# A minibinder against a DUF952 protein

Our target was a DUF952 domain-containing protein from a Bacillota bacterium, possibly one domain of a longer chain. The site combined helical surface, strands and loops, and we approached it with an 83-residue helical minibinder. Every structure and binding effect here was computed rather than measured.

The target sequence: MIYHITMPEIYEPMKEAGEYKIPTMEWEGFIHCLKRNQLLKVANGNYRDAKKIILLCIDETKVTSKVVEEDLYGMGETFVHVYGPINKEAVIRAVEWKPGKEGFTLPAGV

The starting binder: MEAVMRVVRAFEELERKIRAGGLSLKEKLDLVSEFMIDGGKVFKQQLAEAGDDEELKREIRRIKKEISKKLWALQKEFGTIIQ

This is the structural model for those sequences.
Amino acid sequence: MIYHITMPEIYEPMKEAGEYKIPTMEWEGFIHCLKRNQLLKVANGNYRDAKKIILLCIDETKVTSKVVEEDLYGMGETFVHVYGPINKEAVIRAVEWKPGKEGFTLPAGV
Amino acid sequence: MEAVMRVVRAFEELERKIRAGGLSLKEKLDLVSEFMIDGGKVFKQQLAEAGDDEELKREIRRIKKEISKKLWALQKEFGTIIQ
């Protein structure tokens, strides 16, 4: 299972229009994804001021684009990069993820 | 190449704004997102317009790679600001 964190304003048009603009796809050619053990660090670090984020839970065995775990720029940590669009069949769950008073905690079943 | 250098200057301004402080996480995300979308389109078009000029294409790719390294380093320093 790999994960993608996004904002509602990015995710909602993708669902309706069938078209999706994501900055890393336009610049790097990949979608930036996370391992489970990176979720709380990223959510509480980058999204701590967000009232709601969207967590996509993705079955990497169903992703049709190339999936690579790499430390692309030598930053000391690997991330999962998907080089192309993520097909809808690979998205197992889309979770509305809201912080509590003390920050984000993993959603039920994640 | 002039369009590529405009992206370089836009990145330098973005970096200055982020390092100056005073931006919310959402504001930083929005600025980086806009830069990556607009800049990515410029690089794609410039590589296409370079045709078979392999030396020019190599230079364009080198500049983009340097900006990419700096973008991801900003994420490490300031938290995840890239989508």

At the outset, the binder's helices surrounded target W27, helix 2 ran past target P23, T24 and E26, and the C-terminal tail reached target Y47. All edits were to the binder, and each trial was compared with the parent sequence, meaning the best design up to that point.

## The helices and the C-terminal tail

When V7A+K69P was introduced in the first trial, the predicted complex was about as tight as before. V7 in helix 1 had rested against target W27, and K69 in helix 3 against target Y73. Neither replacement kept its contact, which suggested that both were dispensable. We kept the starting sequence.

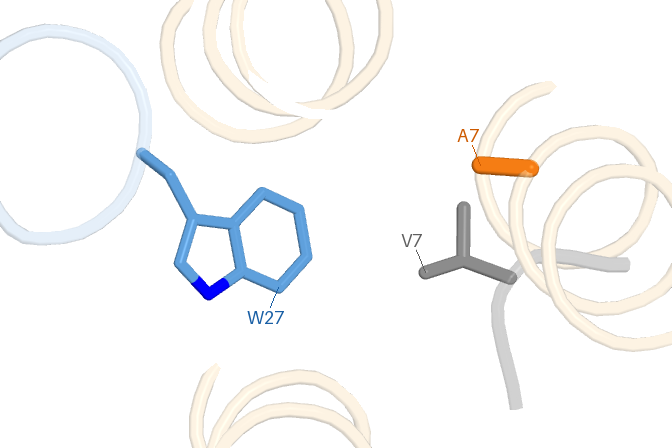
V7A beside target W27, with the old side chain in gray, the new one in orange and the target in blue. Throughout, dashed lines are the polar contacts of just the one model drawn; the text counts only contacts that most of the models share.

Next we had Q83M, and here the edit raised predicted binding. The terminal glutamine had hydrogen-bonded to target Y47 and, through its backbone, to target T24. Methionine kept the T24 bond, paired its backbone with target H32, and settled among target H32, L34, V42 and Y47. A flexible, nonpolar side chain presumably suited this largely hydrophobic pocket. Elsewhere, binder L29 reached target E9, and binder K76 hydrogen-bonded to target G45 and N46. This became the parent sequence.

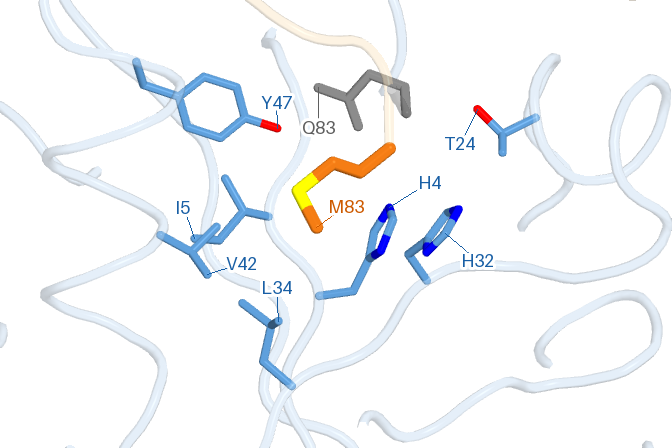
Q83M among target T24, H32, L34, V42 and Y47.

The I81V variant's predicted affinity was seemingly the same as that of the parent sequence. Both tail residues lay against target N46 and made a backbone hydrogen bond to target Y47. Valine added a backbone pairing with N46, without evident benefit, and was set aside.

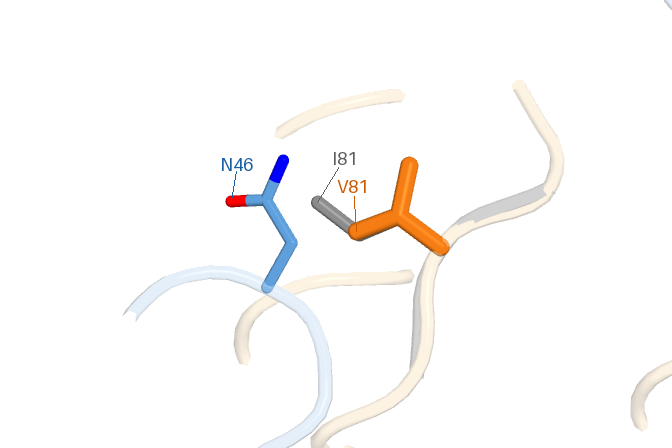
I81V next to target N46.

The computed verdict on W72T+I81H was essentially unchanged binding. By now W72 in helix 3 only grazed target N46, and threonine made no lasting contact. H81 kept the backbone bond to target Y47 and leaned on both N46 and Y47. Binder K76 lost its hydrogen bonds at no apparent net cost. Neither edit was kept.

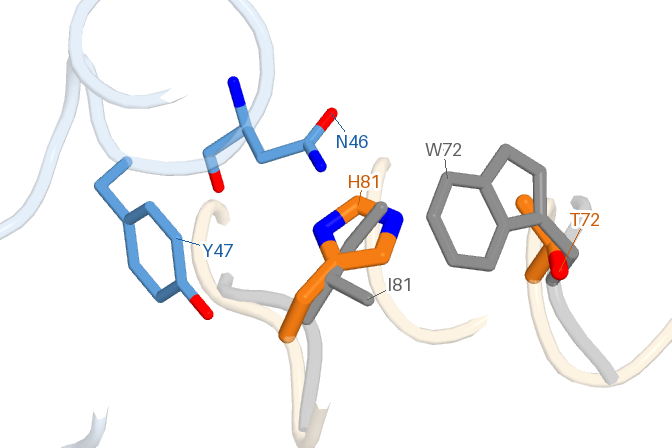
W72T+I81H with target N46 and Y47.

## Helix 2 along the target surface

Compared with the parent sequence, L29V+S33E produced looser predicted binding and was dropped. The shorter valine lost leucine's contacts with target M7 and E9. E33 stayed against target P23 and added T24, while binder K44 gained a salt bridge to target E26. Lost packing or a carboxylate beside a nonpolar proline could have been responsible, but the pair did not tell us which.

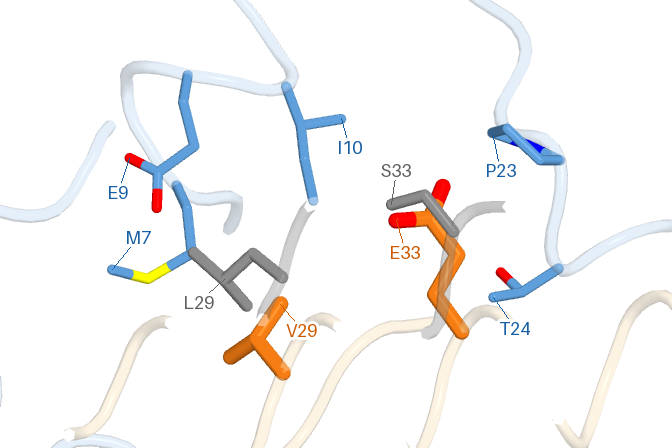
L29V+S33E near target M7, E9, I10, P23 and T24.

When L29Y+I37V was introduced, the modelled complex was hardly different in strength. Tyrosine traded target M7 and E9 for I10, and V37 kept target P23 but no longer reached E26. Binder L25 picked up M7, perhaps compensating. The parent sequence stood.

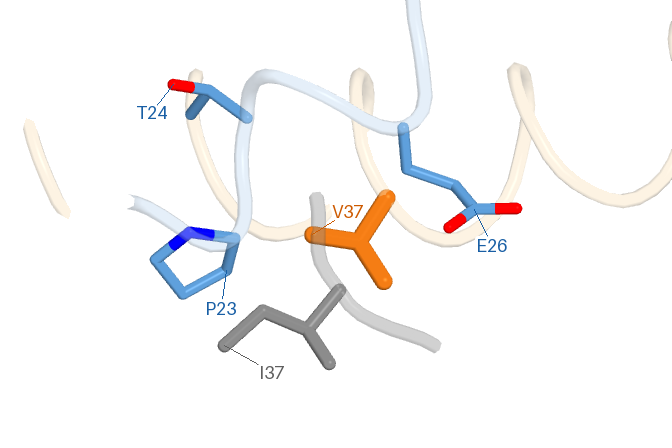
I37V beside target P23, T24 and E26.

Then came L29I+M36L, which kept predicted binding steady. I29 retained target M7 and E9 and added I10, while L36 retained target P23 and W27 and added T24. These similarly sized hydrophobic residues apparently did the same jobs, and we did not carry them forward.

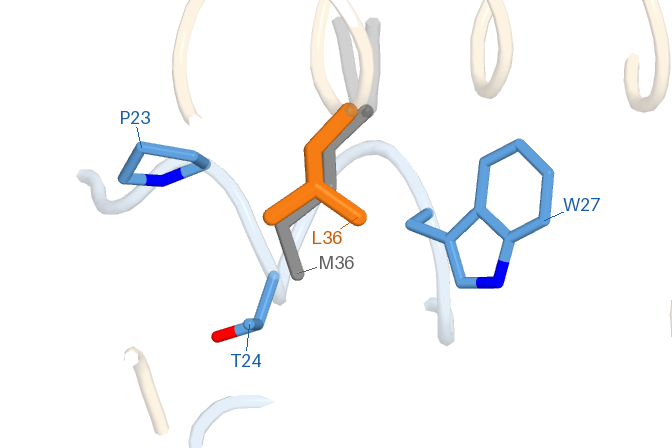
M36L against target P23, T24 and W27.

With M36S+W72N, predicted affinity was far lower than for the parent sequence, and the pair was discarded. Methionine had fitted against target P23 and W27, whereas the small, polar serine only brushed them. N72 lost the faint contact with target N46, and binder M83 slipped off target V42. Since W72 had been replaced earlier without harm, I would suspect M36S, although no trial isolated it.

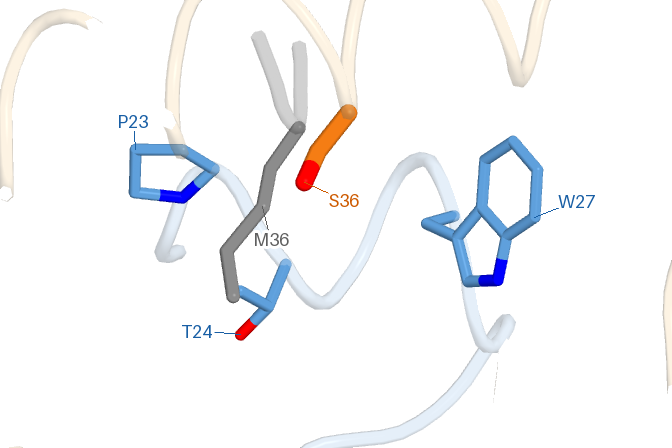
M36S with target P23, T24 and W27.

For V7I+G40D, the predicted verdict was unchanged binding. I7 lost its contact with target W27. Where glycine had skimmed target E26 and W27, aspartate pressed against both, bringing two negative charges together. A new salt bridge from binder K44 to E26 may have offset that repulsion. Neither edit was retained.

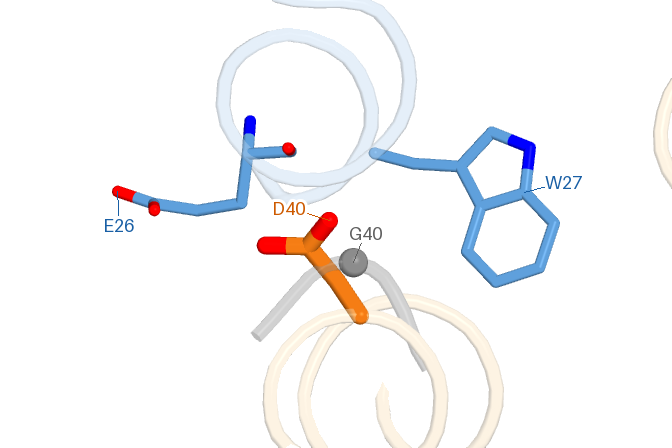
G40D beside target E26 and W27.

## The tail and helix 3

I82V in the binder's tail produced looser predicted binding than the parent sequence and was not kept. Valine still touched target I10 and P23, but the backbone hydrogen bond to target T24 disappeared, as did binder T80's contact with target M7. Isoleucine's extra carbon plausibly helped seat the tail.

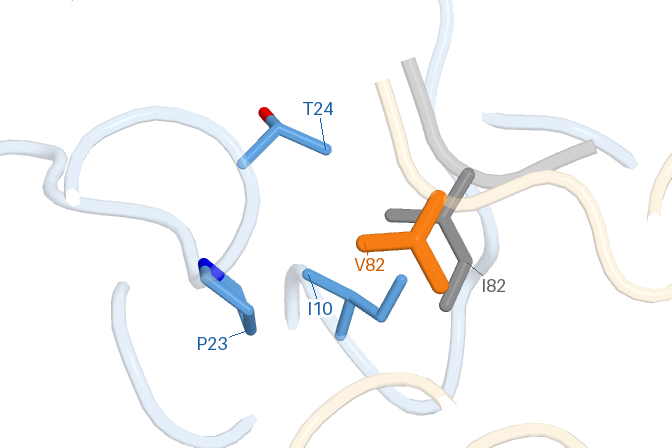
I82V among target I10, P23 and T24.

When G79Q+I82V was introduced, the complex was again predicted to be weaker, and the parent sequence stayed. Glutamine in the tail replaced glycine's glancing contacts with firmer packing against target D49. V82 once more lacked the bond to target T24, so the new contact apparently could not make up for the shorter side chain.

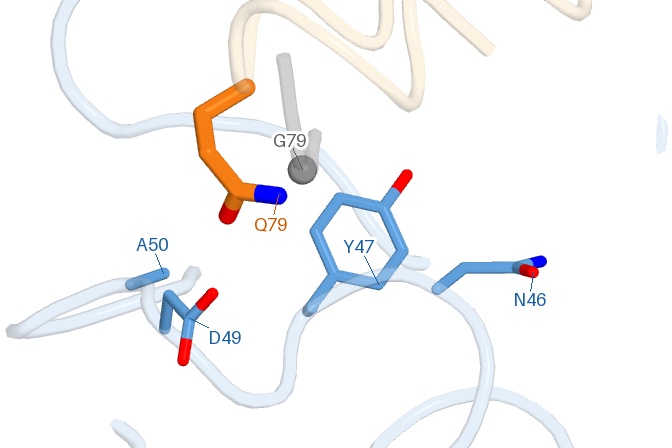
G79Q near target N46, Y47, D49 and A50.

K64H+I81V followed, and here the edits raised predicted binding. K64 in helix 3 had lain against target W27 and hydrogen-bonded to its backbone. Histidine preserved both interactions and added further hydrogen bonding to W27. V81 again paired its backbone with target N46, but that edit alone had been neutral, which pointed to the histidine. Both entered the parent sequence.

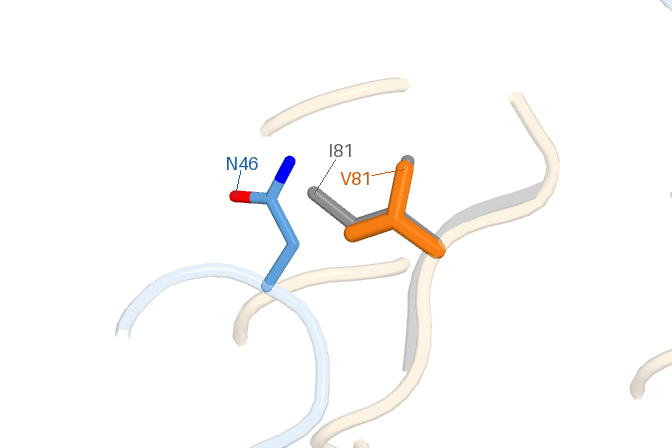
I81V alongside target N46.

## Around W27, its flanks and the tail's pocket

The K28M+K41R variant's predicted affinity was higher than that of the parent sequence, and both helix 2 edits were carried forward. Position 28 made no persistent target contact before or after, and R41 came only faintly into reach of target E26. Arginine might have favored that acidic neighbor, but the contacts did not really explain the gain.

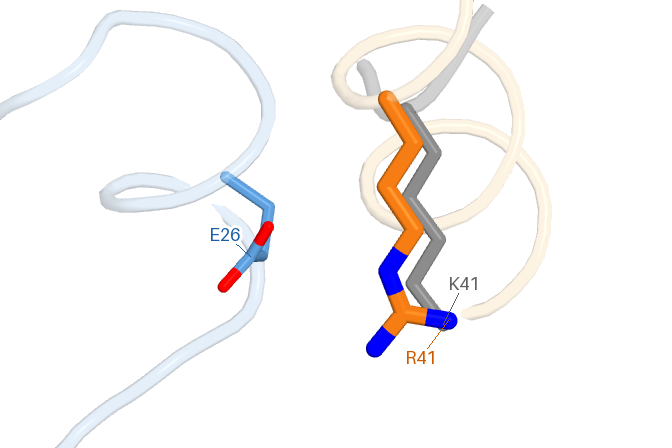
K41R near target E26.

The verdict on L29F was sharply reduced predicted binding, so leucine stayed. Phenylalanine kept target M7 but lost E9. Ring size alone was a poor explanation, because tyrosine had been tolerated alongside I37V in an earlier parent sequence, even while losing both contacts. The size of this drop remained unexplained.

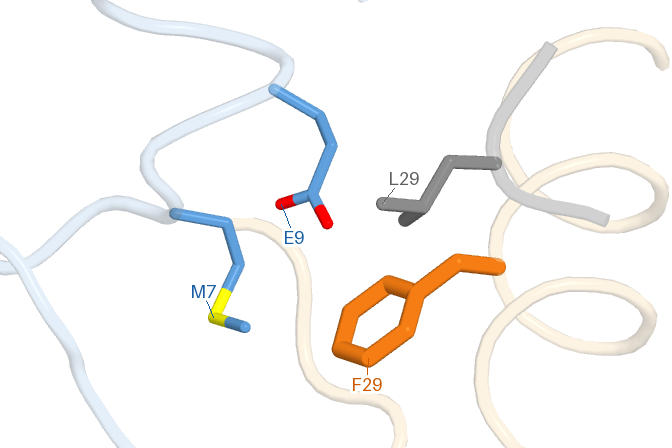
L29F beside target M7 and E9.

Against the parent sequence, G40S+M83I produced much looser predicted binding and was rejected. S40 gained a hydrogen bond to the backbone of target E26 and contact with W27. I83 touched target H32, N46 and Y47, but gave up L34, V42 and the backbone pairing with H32. The branched isoleucine probably could not reach as deeply as methionine, though the edits were not tested separately.

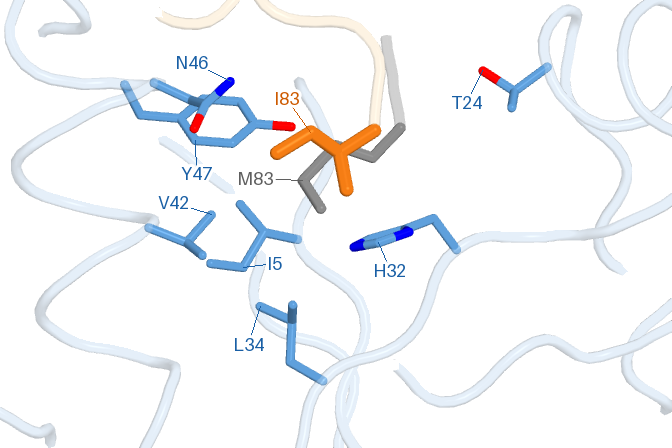
M83I with target T24, H32, L34, V42, N46 and Y47.

When K44S+S68F was introduced, the modelled complex was weaker, and we kept neither edit. Position 44 in helix 2 only skirted target E26 either way. In helix 3, phenylalanine exchanged serine's hydrogen bond to target W27 for packing against W27 and E28. That may have been a poor trade, although removing a positive charge near E26 could also have mattered.

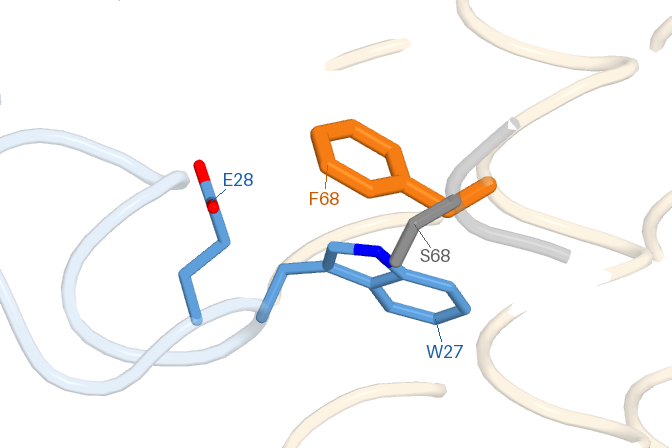
S68F next to target W27 and E28.

We then had G39R, which lowered predicted binding greatly and was discarded. Glycine in helix 2 had sat just within reach of target W27. The arginine variant could not be placed reliably on the target, so we had no new contacts to read. A long, charged side chain may simply have crowded out the tryptophan.

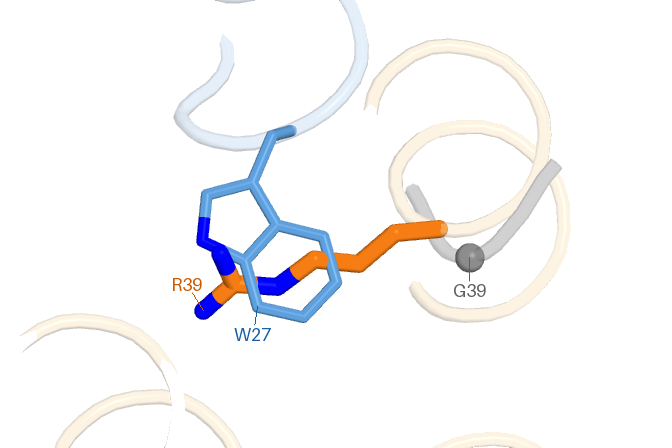
G39R near target W27, with the variant laid onto the earlier design's pose.

With the reversion H64K, predicted affinity was far lower than for the parent sequence. Lysine still touched target W27 and bonded to its backbone, but histidine's additional hydrogen bond was gone. Farther away, binder M83 lost target L34 and its backbone pairing with target H32. This single edit supported our reading that histidine mattered, and H64 stayed.

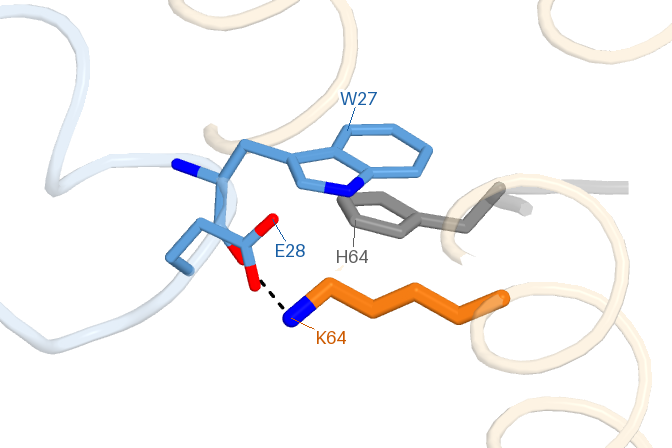
H64K beside target W27 and E28.

## The interface as a whole

The best design carried K28M+K41R+K64H+V81 in place of isoleucine+Q83M. It was predicted to bind far better than the starting binder, with a confidently modelled interface.

The final sequence: MEAVMRVVRAFEELERKIRAGGLSLKEMLDLVSEFMIDGGRVFKQQLAEAGDDEELKREIRRIHKEISKKLWALQKEFGTVIM

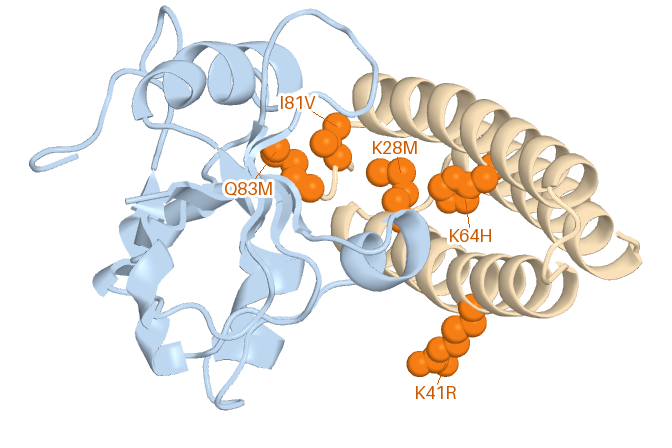
The final complex, with the target in pale blue, the binder in pale orange and the side chains that differ from the start as orange spheres.

So what did this target want? The predictions favored two anchors. One enclosed target W27, with histidine at binder position 64, a sizeable aliphatic side chain such as methionine or leucine at 36, glycine at 39 and probably a small hydrogen-bonding residue at 68. The other was the tail, with methionine at 83 reaching target H32, L34, V42 and Y47, and isoleucine at 82 against target I10. Position 81, which bonded through its backbone, was more forgiving.

Leucine or isoleucine suited binder position 29 beside target M7 and E9, and M28 and R41 were favored as a pair. The predictions argued against valine at 82, phenylalanine at 29, arginine at 39 and a return to lysine at 64. Less certainly, because these came with other edits, they discouraged serine at 36, phenylalanine at 68 and isoleucine at 83.